# A minibinder on the sheet of a PaaI family thioesterase

The binder covers a stretch of β-sheet and an adjoining loop on its target, a PaaI family thioesterase from Alphaproteobacteria. This surface mixes hydrophobic, polar and charged side chains, and the 64-residue binder meets it with strands and a helix. Nothing here is measured at the bench: both the structures and the effects of mutations are computed predictions.

Target sequence: MADRNPPLAGSNEDVTSGGWLGEVTEGEWKGWLKWMPGDPFEDHVGPFYARRDEQGIVCAFRPQAHNCNGGGMIHGGTLMTFADYALFMIPAQSGEMVHGVTVTMNSEFVGPARAGEMLTARGDVVRAGKSLVFVRGTISGEEGPVLAFSGTIKRINRR

Starting binder: LPGGPRIIIVTFRDNGAVRTMTFLARTQEEFQEIIDYLRALANRFPNPAEREGLLALTEEIARQ

Computed backbone of the complex, before any changes:
Amino acid sequence: MADRNPPLAGSNEDVTSGGWLGEVTEGEWKGWLKWMPGDPFEDHVGPFYARRDEQGIVCAFRPQAHNCNGGGMIHGGTLMTFADYALFMIPAQSGEMVHGVTVTMNSEFVGPARAGEMLTARGDVVRAGKSLVFVRGTISGEEGPVLAFSGTIKRINRR
Amino acid sequence: LPGGPRIIIVTFRDNGAVRTMTFLARTQEEFQEIIDYLRALANRFPNPAEREGLLALTEEIARQ
């Protein structure tokens, strides 16, 4: 697990080594990773994808009509679900796949998002403690920021 | 924690917007980790007034 930063730009290899993520082999998302254990709720809202690039971990998906509210805008719950997914993916950029549960989520809806648009999430771990991991990030669309988020993961150790 | 879980509420400016965060500390360790997080977060703010604002709140809470 040492030296988990990518040895090559755009490589997914160090994030797949634990068996948590599998590579998509066909279609628009070819070369991206998906969560291998699956998450029924996230799979229903998404699917959500991730990959490593020069900046770290980027999460992405393309919302569709079923992700919209009654007025045709992307439902805030869709965005918060994607943010929760990103909270657990972002720590992988420093080599840690965190086992835990979300205990706090803070969100600021800062810009619009439309169905059919690719949305991405990036961020960083602000602090990783013995009990709590504090992650922040931003969901962005083609025209800029959509949601700023931060969350706290409470570690669950399964040793 | 003596007296049970402790709720921490901070309201501060971040890049011009007002934000409110709530945390629950069930142990002294969690309390300290929340304090450390708030310090680290504030030190990432490029605006000096916003940074000092959150740091001051954080240090006030840490003294309690």

Residues numbered above 100 belong to the target, and all others mentioned belong to the binder. Each candidate is made from and compared with the working design, the best one so far.

## The binder's second strand

The first candidate carries M21E, at a methionine that rests against target N106. Computed binding goes up sharply, and this becomes the working design. The glutamate keeps the N106 contact and adds a salt bridge to R136 and a hydrogen bond to S150, while binder D14 and Y37 also engage R136. An acid probably suits this polar spot because it pairs with the arginine's charge.

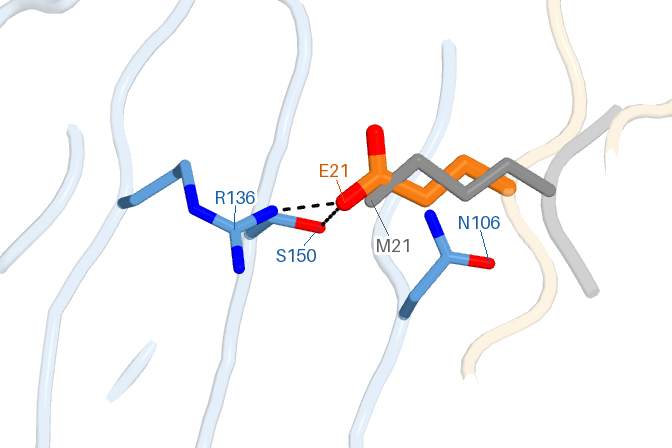
M21E beside N106, R136 and S150, with the old side chain gray, the new one orange and target residues blue. Only one of the repeated predictions is pictured each time, with dashes for its possible hydrogen bonds; the discussion ignores those that don't recur across predictions.

## The helix and the target's loop

On the helix, Y37E replaces a tyrosine that lies against target V126, R127, F134 and R136 and hydrogen-bonds to R136. The mutation is predicted to diminish binding greatly, so the tyrosine stays. The binder adopts a different pose, with E37 pairing with R127 and hydrogen-bonding to the backbone from K130 to L132. The ring seems to provide packing that a glutamate cannot.

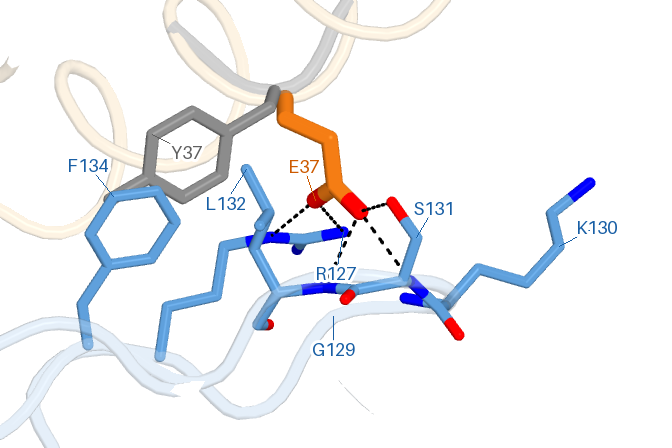
Y37E near target R127, G129 to L132 and F134, with the old binder laid onto the new pose.

E33N and I34V come together. Binder E33 nestles against target G129, K130, S131 and F134 and hydrogen-bonds to the backbone from K130 to L132, while I34 touches L132 and F134. The pair is expected to hurt badly and is dropped. No reliable placement of the binder emerges. Both side chains are shorter and may fall short of their partners, but their effects cannot be separated.

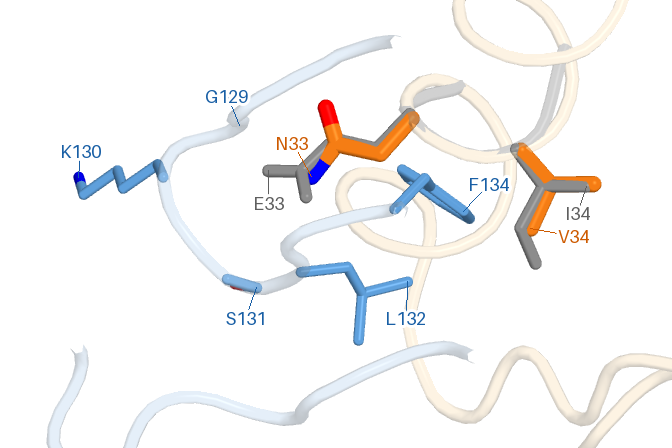
E33N and I34V, overlaid on the earlier pose beside target G129 to L132 and F134.

E33K changes only the glutamate that holds this loop. Computed binding drops steeply, and the binder's position is again uncertain. A carboxylate can accept hydrogen bonds from backbone NH groups and lysine cannot, which likely explains the loss.

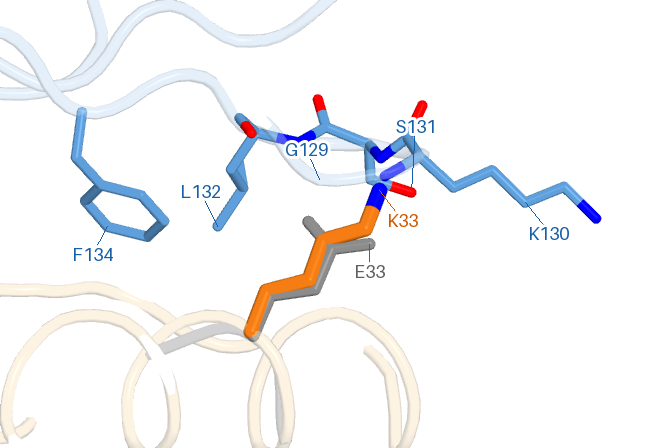
E33K, overlaid on the earlier pose beside target G129 to L132 and F134.

## Around target R136

E21I puts a branched hydrophobic residue in place of the glutamate that contacts N106, R136 and S150. Computed binding goes down. Isoleucine only grazes T104 and N106, and binder Y37 loses its hold on R136. The missing salt bridge and S150 hydrogen bond are the likely cost.

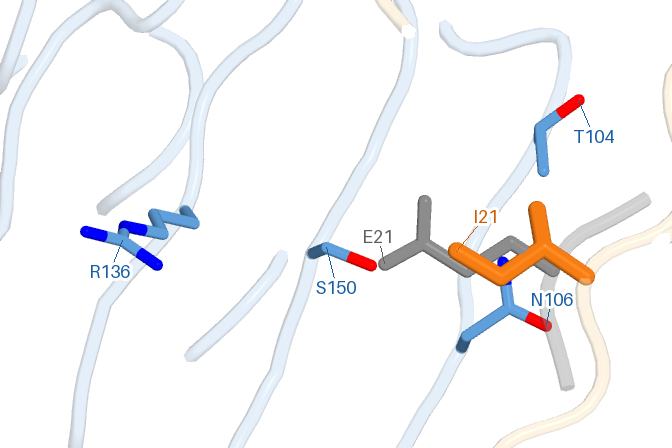
E21I with target T104, N106, R136 and S150.

On the first strand, D14E lengthens an aspartate that forms a salt bridge with R136. This is predicted to boost binding, and E14 joins E21 in the working design. The bridge persists, while Y37 loses its packing against R136. The extra methylene may allow a more comfortable geometry, though the contacts alone do not explain the gain.

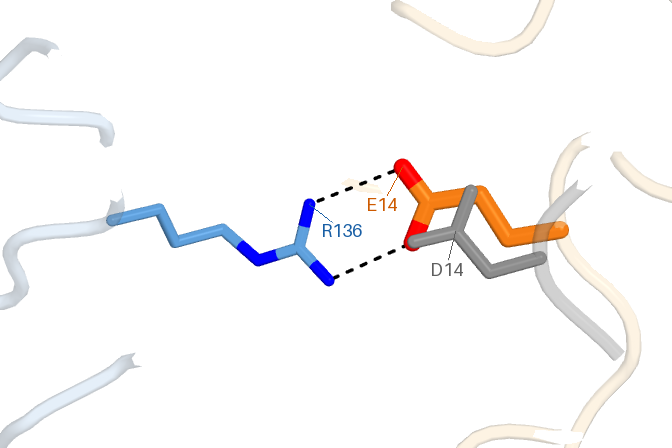
D14E with target R136.

Y37E returns on this new background, where the tyrosine touches V126 and F134 and hydrogen-bonds to R136. Computed binding again falls a long way. This time there is no dependable pose, consistent with a charge being a poor substitute for a ring on that hydrophobic patch.

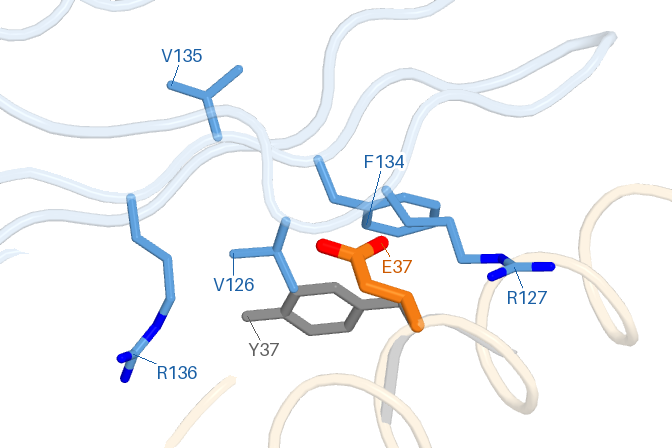
Y37E, overlaid on the earlier pose near target V126, R127, F134 and R136.

E21K reverses the charge of the residue lying among N106, R136 and S150. The mutation is expected to hurt severely. Lysine keeps a hydrogen bond to S150, but the salt bridge is gone, as is the backbone hydrogen bond from binder T22 to N106. Repulsion from R136 plausibly makes this costlier than isoleucine.

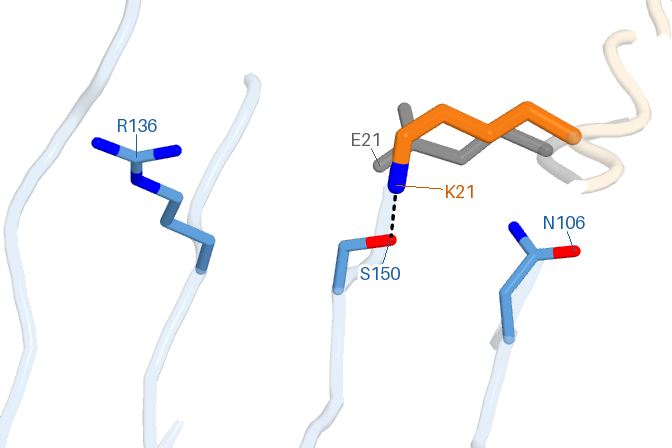
E21K with target N106, R136 and S150.

E21H swaps the same R136-bound glutamate for an imidazole, and is predicted to diminish binding. Histidine touches N106 and hydrogen-bonds to target E108, without the links to R136 and S150. Polarity alone is apparently not enough, and E21 stays.

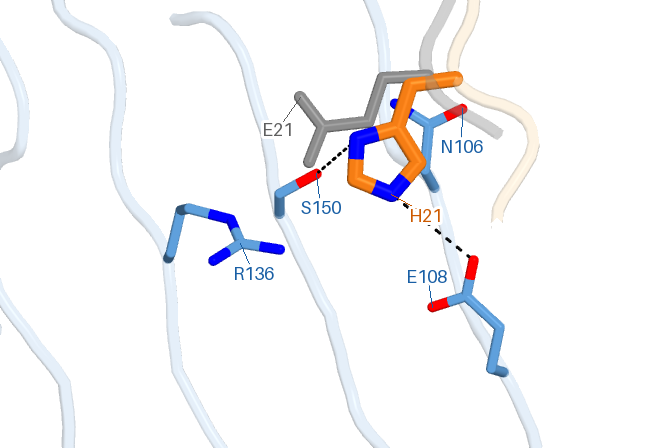
E21H with target N106, E108, R136 and S150.

## Along the face of the helix

The next candidate combines Y37M, at the tyrosine contacting V126, F134 and R136, with L41Y, at a leucine leaning on R136. Computed binding goes down sharply. M37 touches V126, R127 and F134, and Y41 touches V126 and R136, but the hydrogen bonds from position 37 to R136 and from T22 to T104 disappear. Those losses may matter, although neither mutation can be blamed alone.

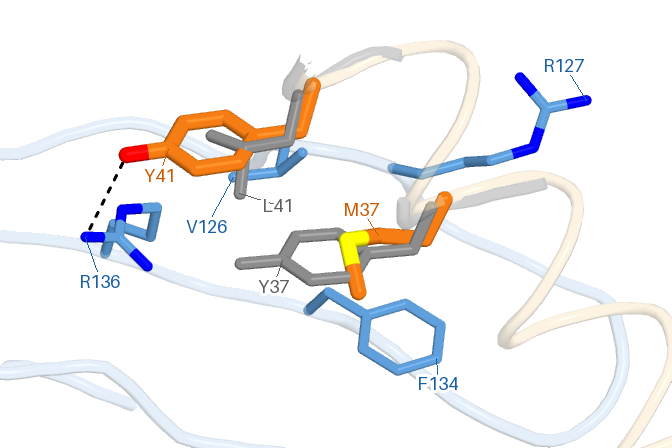
Y37M and L41Y with target V126, R127, F134 and R136.

T20F, at a strand threonine that just brushes N106 and E108, is paired with E33S, at the glutamate gripping the target's loop. Together they are expected to hurt a great deal. The binder shifts, F20 only skims N106, and S33 retains just the F134 contact. Losing the loop hydrogen bonds is a plausible cause, but T20F may contribute.

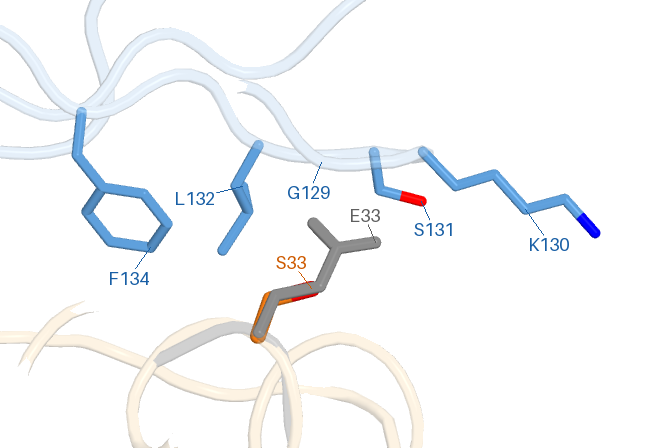
E33S with target G129 to L132 and F134.

E21R and E33G replace both the glutamate paired with R136 and the one bound to the loop. Computed binding plunges, and the binder cannot be placed with any certainty. Arginine would bring like charge toward R136 and glycine has no side chain to offer the loop, so either could be responsible.

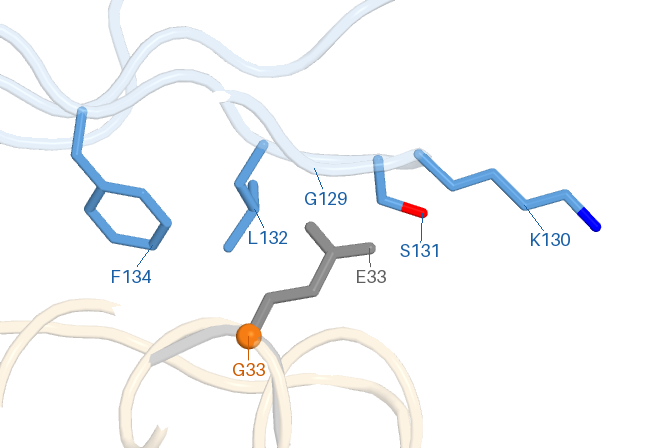
E33G, overlaid on the earlier pose beside target G129 to L132 and F134.

L41E puts an acid where leucine rests on R136. It is predicted to diminish binding greatly. E41 does form a salt bridge with R136, but binder E14 loses its own, and binder R19 parts from target E108. With E14 and E21 already near that arginine, another acid may simply compete, while giving up the leucine's packing.

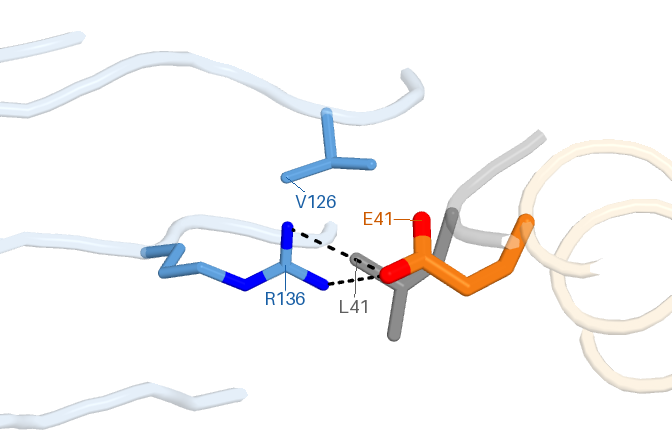
L41E with target V126 and R136.

Near the start of the helix, E30R replaces a glutamate that touches L132 and pairs with K154. Computed binding falls heavily, leaving the working design unchanged. The prediction gives no trustworthy pose, but turning an attraction to K154 into a repulsion is a reasonable explanation.

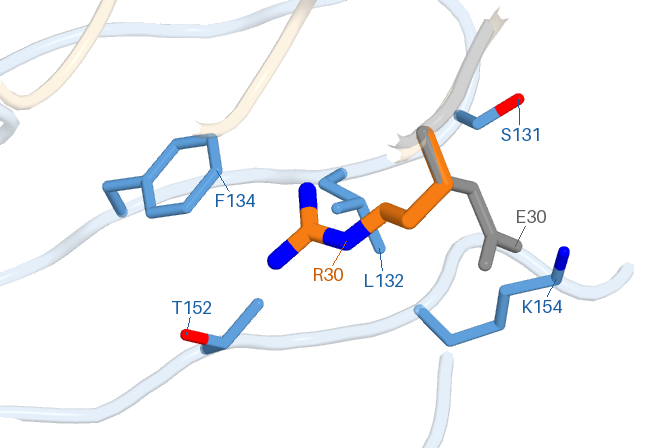
E30R, overlaid on the earlier pose near target S131, L132, F134, T152 and K154.

## The binder's first and second strands

I9E, at an isoleucine with no consistent target contact, comes with F23L, at a phenylalanine lying against F134. The pair is expected to help, and both enter the working design. E9 also lacks a steady partner, and L23 still meets F134. Binder R44 gains a hydrogen bond to the V125 backbone, and Y37 trades its hydrogen bond to R136 for packing. The binder may settle more snugly, but the gain cannot be assigned to either mutation.

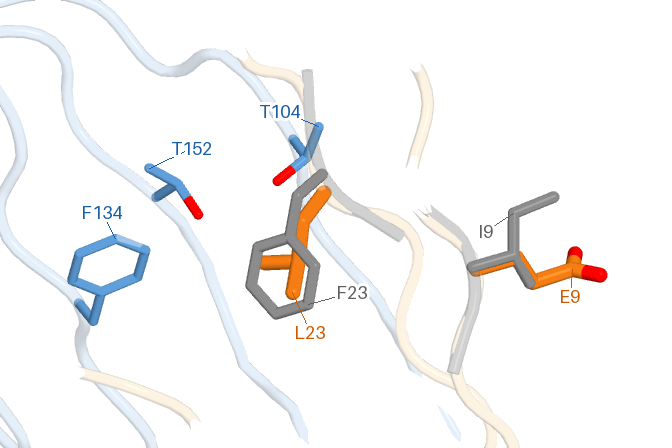
F23L and I9E with target T104, F134 and T152.

E14W puts an indole in place of the first-strand glutamate that bridges to R136. Computed binding goes down, so E14 is kept. Tryptophan lies against the arginine, and the backbone hydrogen bond from T22 to T104 is lost. Packing here seems to be worth less than charge pairing.

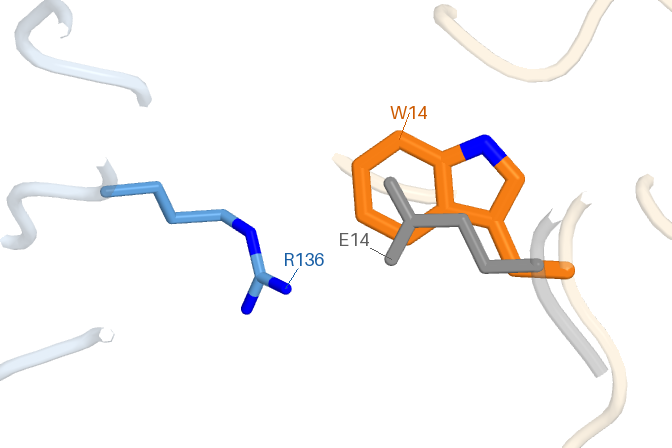
E14W with target R136.

## The whole interface

The best design of the series carries I9E, D14E, M21E and F23L, and its predicted binding is far better than the starting binder's.

Final binder: LPGGPRIIEVTFRENGAVRTETLLARTQEEFQEIIDYLRALANRFPNPAEREGLLALTEEIARQ

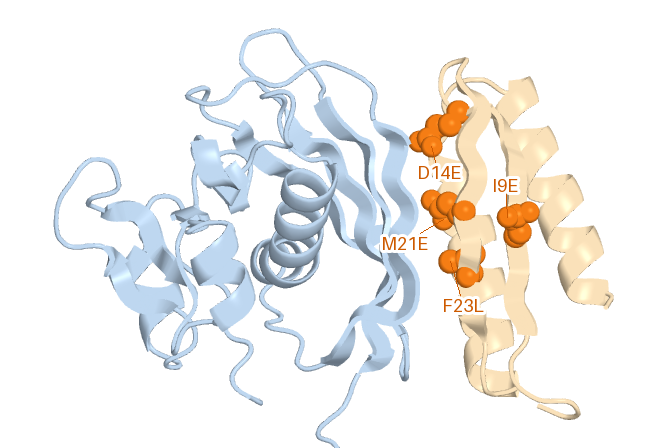
The final complex, with the target pale blue, the binder pale orange and side chains that differ from the start as orange spheres.

The predictions favor precisely placed acids: glutamates at binder positions 14 and 21 for target R136, at 30 for K154, and at 33 for the backbone from K130 to L132. They also favor tyrosine at 37, over V126 and F134, and leucine at 41, against R136. Hydrophobic residues at 23 and 34 cover F134 in the model, though neither position is varied alone. Also present, but never mutated, are T22, whose backbone pairs with T104 and N106, and the salt bridges from binder R19, E29, D36 and R44 to target E108, K130, R127 and D124, respectively.

The predictions argue against positive charge at 21, 30 or 33, neutral replacements for the acids at 14 and 21, and glutamate at 37 or 41. Even beside an arginine, an added acid can lower computed binding when it displaces existing contacts.